Interviewer: The starting design is a 78-residue minibinder: NKRIDRLKYKFEVLIELFYIIKKKFFKYGKKHGKHKKHDDGSDDDDKEKKKKKIRKIIKALLYISRILMKLKRKIRAA

Its target is ACP S-malonyltransferase from Planctomycetota: MISLLGDANILRHVALLAARLQAEPWKDFADYLQLHFLSFSDLGLDPSDPDDVVWSRCQERQVLLLTNNRNDDGPKSLQSTIQRLNQPHSLPVFTIGNADSILTSAEYADRVIDRLLRYLLELDNVRGTGRLFIP

The predicted pose of the binder on its target:
Amino acid sequence: MISLLGDANILRHVALLAARLQAEPWKDFADYLQLHFLSFSDLGLDPSDPDDVVWSRCQERQVLLLTNNRNDDGPKSLQSTIQRLNQPHSLPVFTIGNADSILTSAEYADRVIDRLLRYLLELDNVRGTGRLFIP
Amino acid sequence: NKRIDRLKYKFEVLIELFYIIKKKFFKYGKKHGKHKKHDDGSDDDDKEKKKKKIRKIIKALLYISRILMKLKRKIRAA
């Protein structure tokens, strides 16, 4: 079972990806991986929590974070948190290159899904990398 | 153009056949991969080898699915 958390500012985008993962050609792969999309409340998180809290809770619960956040401003930013705390066994953060294109382009959404599934099939090989971009 | 339309039809048929085969593979794998535990240590290497082989097949199926999606889009744009 692989659990994913969509960052608070891209909930519509992640919901669309989850829906596309339930359709051909992706459904059999999503079912094989037993993908589950979680909410902030499932993890006891508030959408306003700082990035270091969100990242640390995801690592603690072994939940993959999907985000478009590249902020490196300040010690509690997502990038600064990864640089400080990432370990060889840590789950990567999946960063979507252009989240709004998911809403406007079926091709882009499929590229995101294809790349995501390719990483998830080899998840142990990408532990410790910190951040991976999709598509 | 009639030639282009015949090619589009043939490719859509092939895509549907691929999805049928893919579904059968995943259905077969669930039934036979479900399974058993409590085996002795000598079977653990065979289980890991089988799991790795299945994962390689699944990666190949994902690759083919991506190529067919790209091809389908090119055909519809023509």
């Amino acid at each position: 079972m692989i659990s994913l958390l969509g960052d608070a500012n891209i909930l519509r985008h992640v919901a669309l990806l989850a829906a596309r993962l339930q359709a051909e050609p992706w459904k059999d792969f999503a079912d094989y991986l037993q993908l589950h999309f979680l909410s902030f409340s499932d993890l006891g998180l508030d959408p306003s929590d700082p990035d270091d809290v969100v990242w640390s809770r995801c690592q603690e619960r072994q939940v993959l974070l999907l985000t478009n956040n590249r902020n490196d401003d300040g010690p509690k930013s997502l990038q600064s948190t990864i640089q400080r705390l990432n370990q060889p066994h840590s789950l990567p953060v999946f960063t979507i290159g252009n989240a709004d294109s998911i809403l406007t382009s079926a091709e882009y959404a499929d590229r995101v899904i294809d790349r995501l599934l390719r990483y998830l099939l080899e998840l142990d090989n990408v532990r410790g990398t910190g951040r991976l971009f999709i598509p | 153009n009639k030639r282009i339309d015949r090619l589009k039809y043939k490719f859509e048929v092939l895509i549907e056949l691929f999805y049928i085969i893919k579904k059968k593979f995943f259905k077969y794998g669930k039934k036979h991969g479900k399974h058993k535990k409590h085996d002795d240590g000598s079977d653990d290497d065979d289980k890991e080898k089988k799991k790795k082989k299945i994962r390689k097949i699944i990666k190949a199926l994902l690759y083919i699915s991506r190529i067919l999606m790209k091809l389908k889009r090119k055909i519809r744009a023509a």

How does the binder sit?

Designer: Every structure and outcome here is computed, not measured. On the binder's first helix, Tyr19 rests on target Pro25, Lys22 and Lys23 form salt bridges with target Glu24 and Asp28, and Phe26 lies against target Asp28, Phe29 and Tyr32.

On the second helix, Ile58, Leu61 and Leu62 cover a hydrophobic patch including target Trp26, Phe29, Tyr32, Leu117 and Leu121. Ser65 and Met69 touch target Pro25, while Lys59, Arg66 and Arg73 pair with target Glu122, Asp114 and Asp110, respectively.

Interviewer: In what direction, if any, would the binder substitutions p.Lys70Thr and p.Arg73Tyr move binding?

Designer: Upward, by prediction, and both are carried forward. Tyr73 gives up arginine's salt bridge but lies against target Ala106, Glu107 and Asp110, hydrogen bonding to Asp110 and the Ala106 backbone. Position 70 makes no lasting contact either way, so tyrosine's combination of ring and hydroxyl is the likelier cause, though it is not isolated.

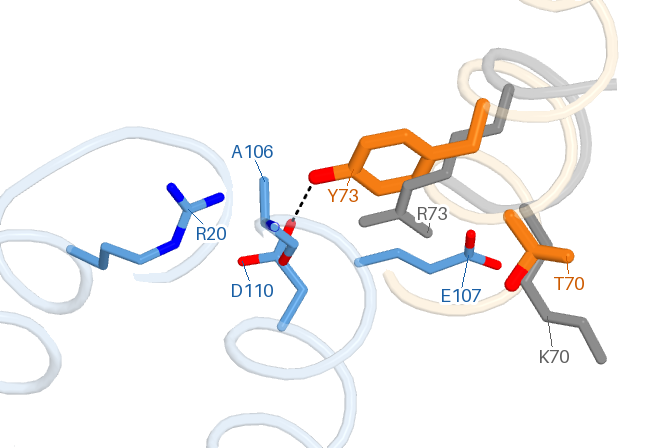
Substitutions p.Arg73Tyr and p.Lys70Thr, old side chains gray and new ones orange, with target Arg20, Ala106, Glu107 and Asp110 in blue. Throughout, dashed lines are the polar contacts of just the one model drawn; the discussion ignores those that don't recur across predictions.

Interviewer: Rate p.Ile58Leu with p.Tyr73Glu against that design.

Designer: Very harmful to predicted binding. Leu58 keeps target Tyr32 and Leu121 but loses Phe29, and Glu73 holds none of tyrosine's contacts. A negative charge plausibly fits poorly beside target Glu107 and Asp110. Like any mutant that fails to improve, this one is set aside.

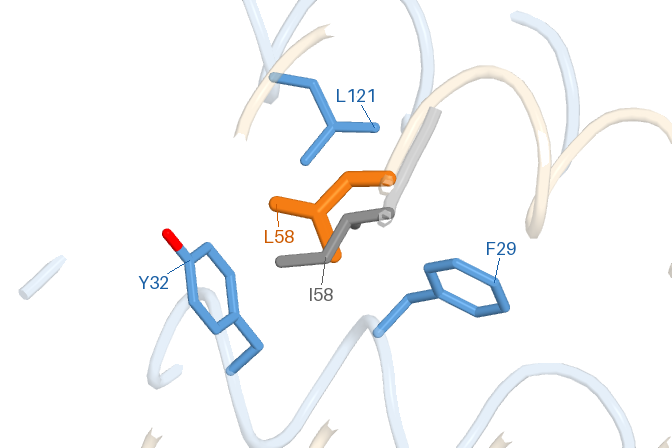
Substitution p.Ile58Leu with target Phe29, Tyr32 and Leu121.

Interviewer: Do p.Leu62Ile and p.Ser65Gly give the target a stronger partner than the best design so far?

Designer: No, a far weaker one is predicted, with no reliable placement. Leu62 sat among target Trp26, Phe29, Leu117 and Arg118, and Ser65 touched target Pro25. Glycine removes a side chain and may loosen the helix.

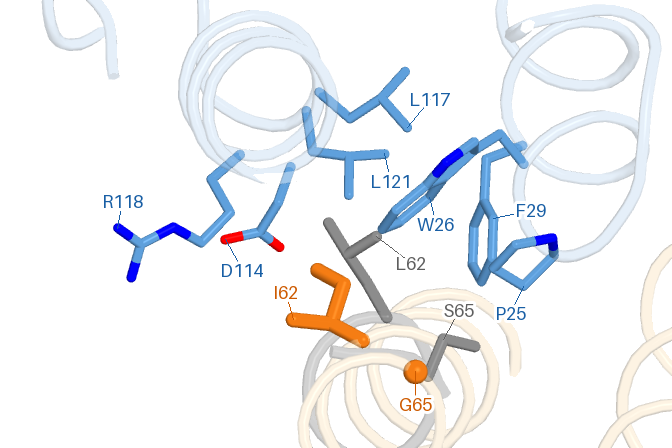
Substitutions p.Leu62Ile and p.Ser65Gly laid onto the earlier pose, with target Pro25, Trp26, Phe29, Asp114, Leu117, Arg118 and Leu121.

Interviewer: Which way would p.Met69Leu and p.Tyr73Leu move binding?

Designer: Sharply downward in the prediction, and the pose is uncertain. Met69 reached target Pro25 and Asp110, which a shorter, branched leucine might not manage. Leu73 also lacks the hydroxyl for tyrosine's hydrogen bonds.

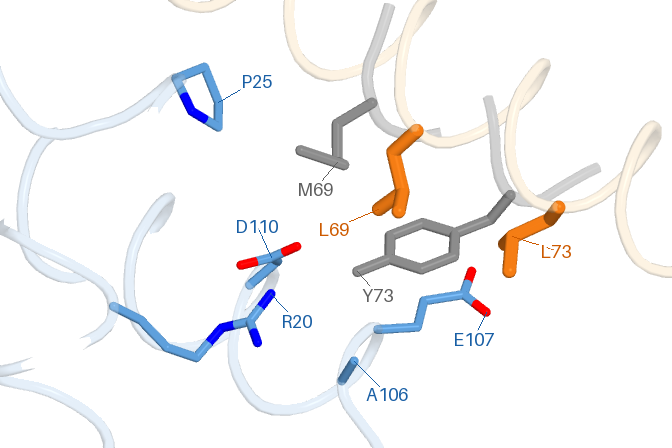
Substitutions p.Tyr73Leu and p.Met69Leu laid onto the earlier pose, with target Arg20, Pro25, Ala106, Glu107 and Asp110.

Interviewer: How do you rate p.Ile58Val, p.Leu61Phe and p.Tyr73Thr?

Designer: Very harmful, most likely; no dependable complex is predicted. Ile58 and Leu61 both touched target Phe29, so shrinking one and enlarging the other may spoil that fit. Thr73 keeps a hydroxyl but lacks tyrosine's reach.

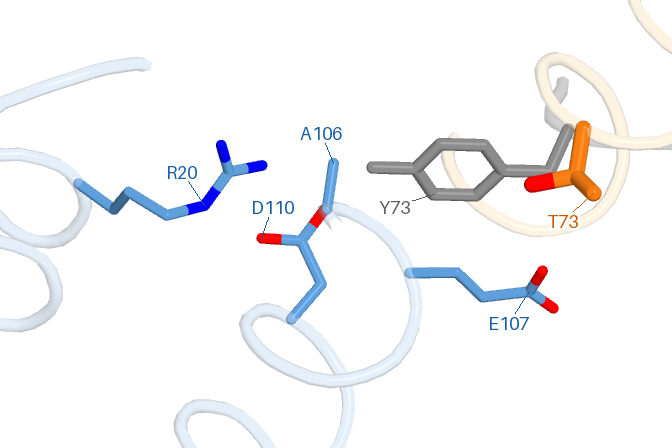
Substitution p.Tyr73Thr laid onto the earlier pose, with target Arg20, Ala106, Glu107 and Asp110.

Interviewer: Would p.Phe26Met, p.Ile58Phe and p.Tyr73Lys make a stronger partner?

Designer: No, a much weaker one is expected. Phe26 and Ile58 shared target Phe29 and Tyr32, and both change shape while position 73 loses its ring. The mutant's placement is too doubtful to show which matters most.

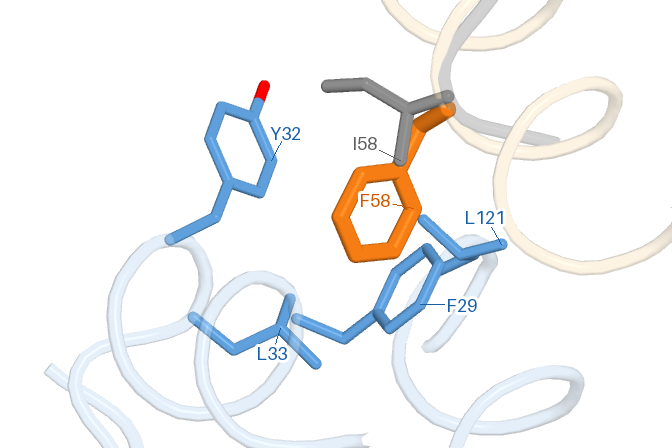
Substitution p.Ile58Phe with target Phe29, Tyr32, Leu33 and Leu121.

Interviewer: Where would p.Tyr19Leu and p.Tyr73Phe take binding?

Designer: Far downward, as modelled, without a settled pose. Phe73 keeps the ring but cannot form tyrosine's hydrogen bonds. That suggests the hydroxyl matters, although replacing Tyr19, which lay on target Glu24 and Pro25, could also contribute.

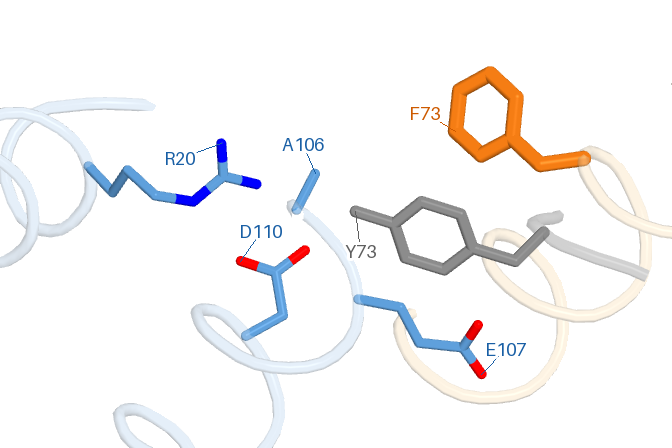
Substitution p.Tyr73Phe laid onto the earlier pose, with target Arg20, Ala106, Glu107 and Asp110.

Interviewer: Rate p.Phe26Ile with p.Tyr28Trp.

Designer: Harmful, by prediction. Ile26 still meets target Asp28, Phe29 and Tyr32, and binder position 28 stays out of steady contact. The cost may be indirect: Lys22 no longer presses against target Asp28, Ser65 leaves target Pro25, and Tyr73 loses its hydrogen bond to target Ala106.

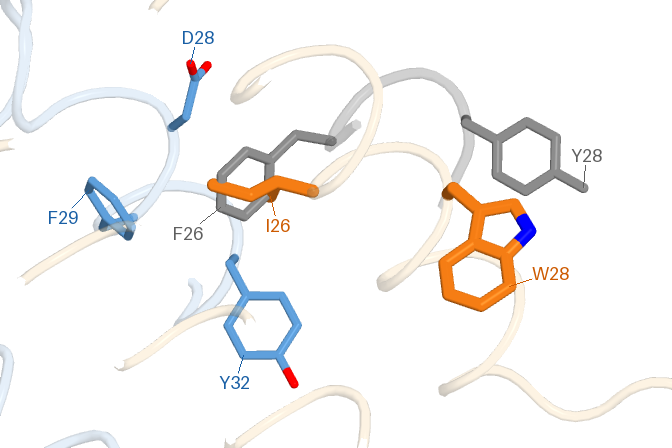
Substitutions p.Phe26Ile and p.Tyr28Trp with target Asp28, Phe29 and Tyr32.

Interviewer: Is the mutant with p.Ile58Phe and p.Tyr73Ser a stronger partner?

Designer: No, a far weaker one, as computed. Phe58 adds target Leu33 and Leu117 to isoleucine's contacts, but little Ser73 holds nothing steadily, and Tyr19 leaves target Glu24 and Pro25. The extra hydrophobic contact apparently cannot make up for losses elsewhere.

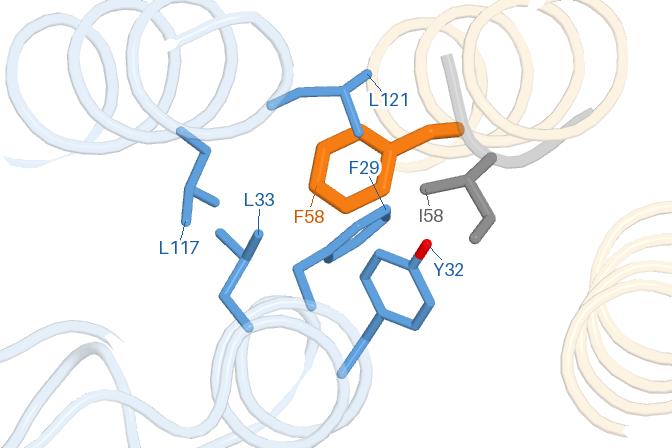
Substitution p.Ile58Phe with target Phe29, Tyr32, Leu33, Leu117 and Leu121.

Interviewer: In what direction would p.Phe26Leu and p.Arg66Thr move binding?

Designer: Steeply downward, the prediction says. Leu26 loses the ring's hold on target Asp28, Phe29 and Tyr32, while Thr66 trades a salt bridge with target Asp114 for a hydrogen bond. Tyr19 also disengages and Lys22 loses its bridge to target Glu24, suggesting a looser grip by the first helix.

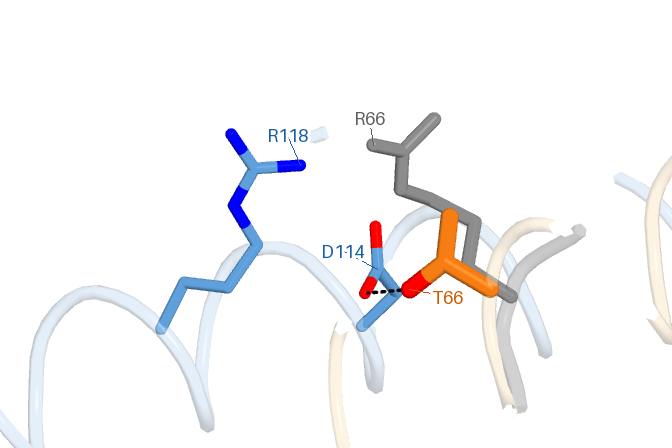
Substitution p.Arg66Thr with target Asp114 and Arg118.

Interviewer: What is your rating of p.Arg55Tyr with p.Leu61Ala?

Designer: Very harmful to modelled binding. Tyr55 keeps arginine's hydrogen bond to the backbone of target Leu121 and adds one to target Glu122. Ala61 still touches target Phe29 but offers less surface, while Lys22 loses that ring and Tyr19 its contacts. Thinner coverage there may outweigh the gain.

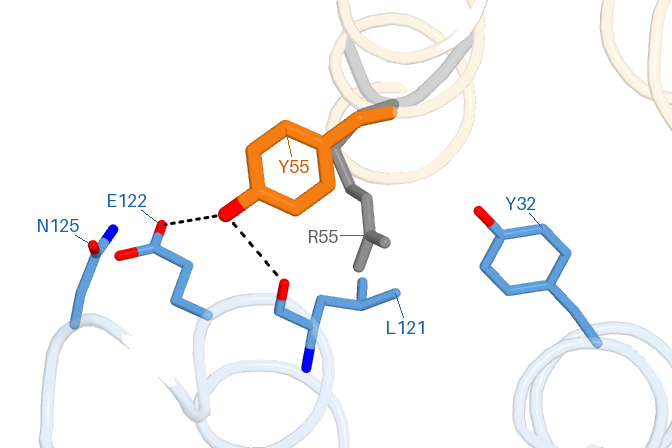
Substitution p.Arg55Tyr with target Tyr32, Leu121, Glu122 and Asn125.

Interviewer: Do p.Arg55Met, p.Leu61Gly and p.Tyr73Phe yield a stronger partner?

Designer: No, a much weaker one is predicted, with no trustworthy arrangement. Positions 55 and 73 lose their hydrogen-bonding groups, and Gly61 has no side chain to offer target Phe29. Any of these could be responsible.

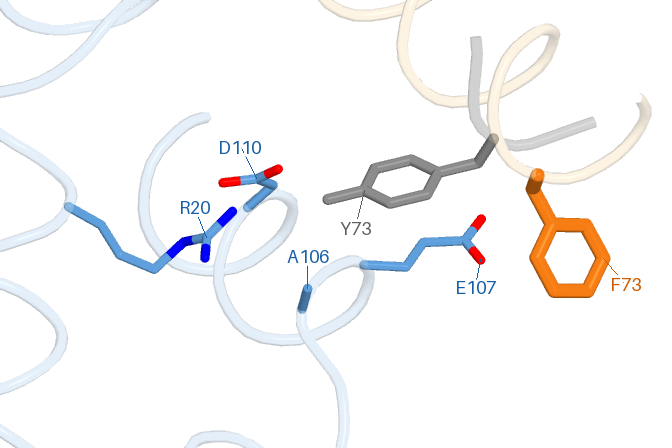
Substitution p.Tyr73Phe laid onto the earlier pose, with target Arg20, Ala106, Glu107 and Asp110.

Interviewer: Which way does binding go with p.Phe26His, p.Leu62Tyr and p.Arg66Lys?

Designer: Far downward, by prediction, and the new contacts are unresolved. Tyrosine may crowd Leu62's place by target Trp26, Phe29 and Leu117. His26 is more polar than phenylalanine, and Lys66 keeps the charge that paired with target Asp114 but changes its geometry.

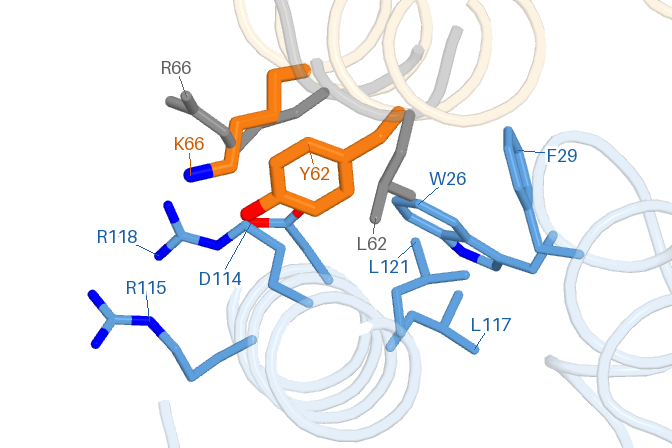
Substitutions p.Leu62Tyr and p.Arg66Lys laid onto the earlier pose, with target Trp26, Phe29, Asp114, Arg115, Leu117, Arg118 and Leu121.

Interviewer: Rate p.Tyr19Phe, p.Phe26Leu and p.Leu61His together.

Designer: Neutral, most likely; predicted binding is about the same, so they are not kept. Phe19 disengages and Leu26 only grazes target Asp28. However, His61 keeps target Phe29 and hydrogen bonds to target Asp28, while binder Phe25 comes against target Asp28 and Tyr32. Those gains may offset the losses.

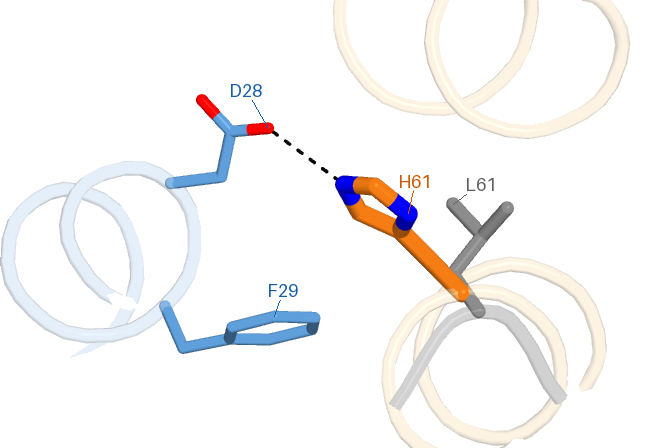
Substitution p.Leu61His with target Asp28 and Phe29.

Interviewer: Would p.Lys22Asp and p.Arg66Gln give the target a stronger partner?

Designer: No, a far weaker one is expected, with no convincing pose. Lys22 bridged target Glu24 and Asp28, which would probably repel aspartate. Neutral Gln66 also cannot keep the salt bridge to target Asp114.

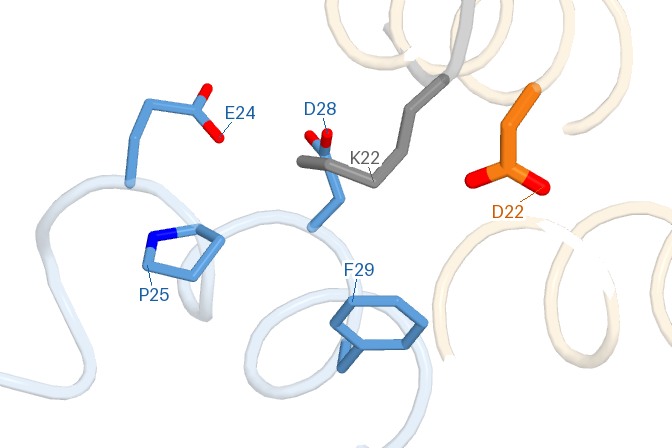
Substitution p.Lys22Asp laid onto the earlier pose, with target Glu24, Pro25, Asp28 and Phe29.

Interviewer: In what direction would p.Lys59Ile, p.Leu62Ile and p.Arg66Thr move binding?

Designer: Upward, as predicted, making this the best design so far. Ile59 gives up the bridge to target Glu122 and only brushes the surface. Ile62 exchanges target Trp26 for Asp114 while keeping Phe29, Leu117 and Arg118, and binder Ser65 picks up that tryptophan. Thr66 hydrogen bonds to target Asp114 and removes a positive charge near target Arg118, possibly easing repulsion.

No single substitution earns the credit. Ile62 and Thr66 each appeared in a much poorer mutant, so the accompanying changes seem to matter.

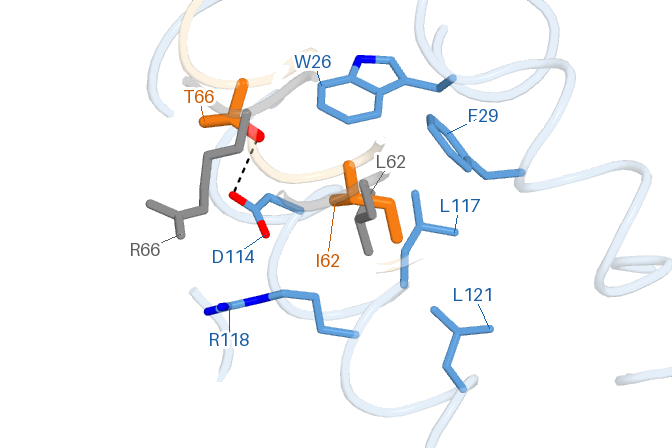
Substitutions p.Leu62Ile and p.Arg66Thr with target Trp26, Phe29, Asp114, Leu117, Arg118 and Leu121.

Interviewer: With those carried forward, rate p.Tyr9Lys and p.Lys22Leu.

Designer: Very harmful to computed binding, and the pose changes. Position 9 has no stable contact before or after. Leu22 loses lysine's bridges to target Glu24 and Asp28 and its hydrogen bond to the backbone of target Pro25, which probably helped orient the binder.

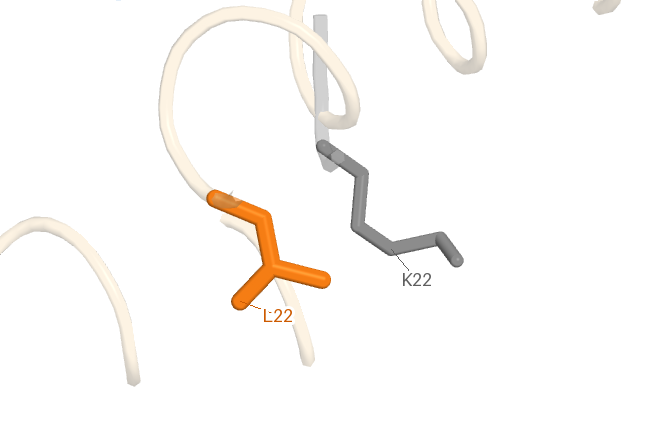
Substitution p.Lys22Leu, with the old binder laid onto the new pose and no target residue near enough to draw.

Interviewer: Do p.Lys23Arg and p.Ser65Ile make a stronger partner?

Designer: No, a weaker one, as modelled. Arg23 preserves the bridge to target Glu24, and Ile65 adds target Phe29 to Pro25 and Trp26. Yet Tyr19 leaves target Glu24, and Lys22 loses its hydrogen bond to target Pro25 and its close fit against target Asp28. The added bulk may nudge the first helix aside.

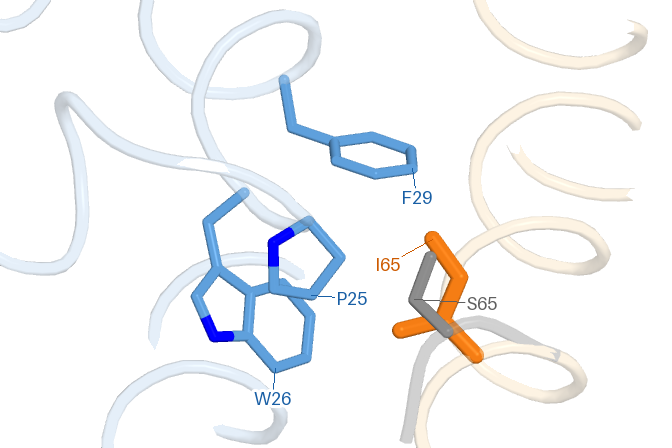
Substitution p.Ser65Ile with target Pro25, Trp26 and Phe29.

Interviewer: Where would p.Lys22Leu, p.Met69Gln and p.Leu71Ile take binding?

Designer: Sharply downward in the prediction, leaving the placement unclear. Lys22's charge is again removed, and polar glutamine replaces the methionine against target Pro25. Leu71 had no regular target contact, so the other substitutions are likelier causes.

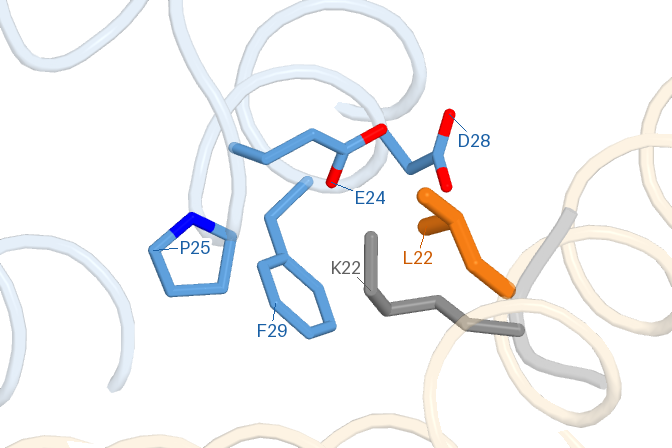
Substitution p.Lys22Leu laid onto the earlier pose, with target Glu24, Pro25, Asp28 and Phe29.

Interviewer: Which design is best overall?

Designer: The one carrying p.Lys59Ile, p.Leu62Ile, p.Arg66Thr, p.Lys70Thr and p.Arg73Tyr. It is predicted to bind far better than the start, with a confidently modelled interface. Its sequence is: NKRIDRLKYKFEVLIELFYIIKKKFFKYGKKHGKHKKHDDGSDDDDKEKKKKKIRKIIIALIYISTILMTLKYKIRAA

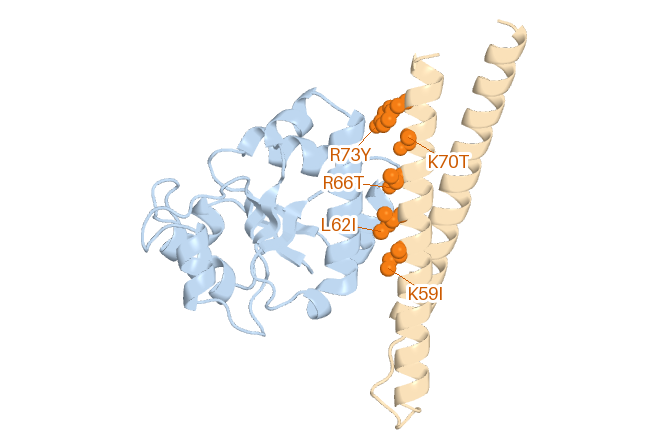
The whole final complex, target pale blue and binder pale orange, with side chains that differ from the start as orange spheres.

Interviewer: What does this target want from a binder?

Designer: The predictions favor a hydrophobic center with polar anchors around it. Binder Phe26, Ile58, Leu61 and Ile62 surround target Phe29, while Tyr19, a small Ser65 and Met69 cover target Pro25. Lys22 supplies a positive charge for target Glu24 and Asp28, and Thr66 a short, neutral hydrogen-bond donor for target Asp114. Position 73 favors a ring with a hydroxyl: in the final design, Tyr73 lies on target Ala106 and Glu107 and hydrogen bonds to target Arg20 and Asp110.

They disfavor replacing Lys22 or Tyr73, putting glycine at 61 or 65, adding aromatic bulk at 58 or 62, and shrinking Phe26 without compensating contacts. Every mutant combines substitutions, so each of these preferences remains an inference.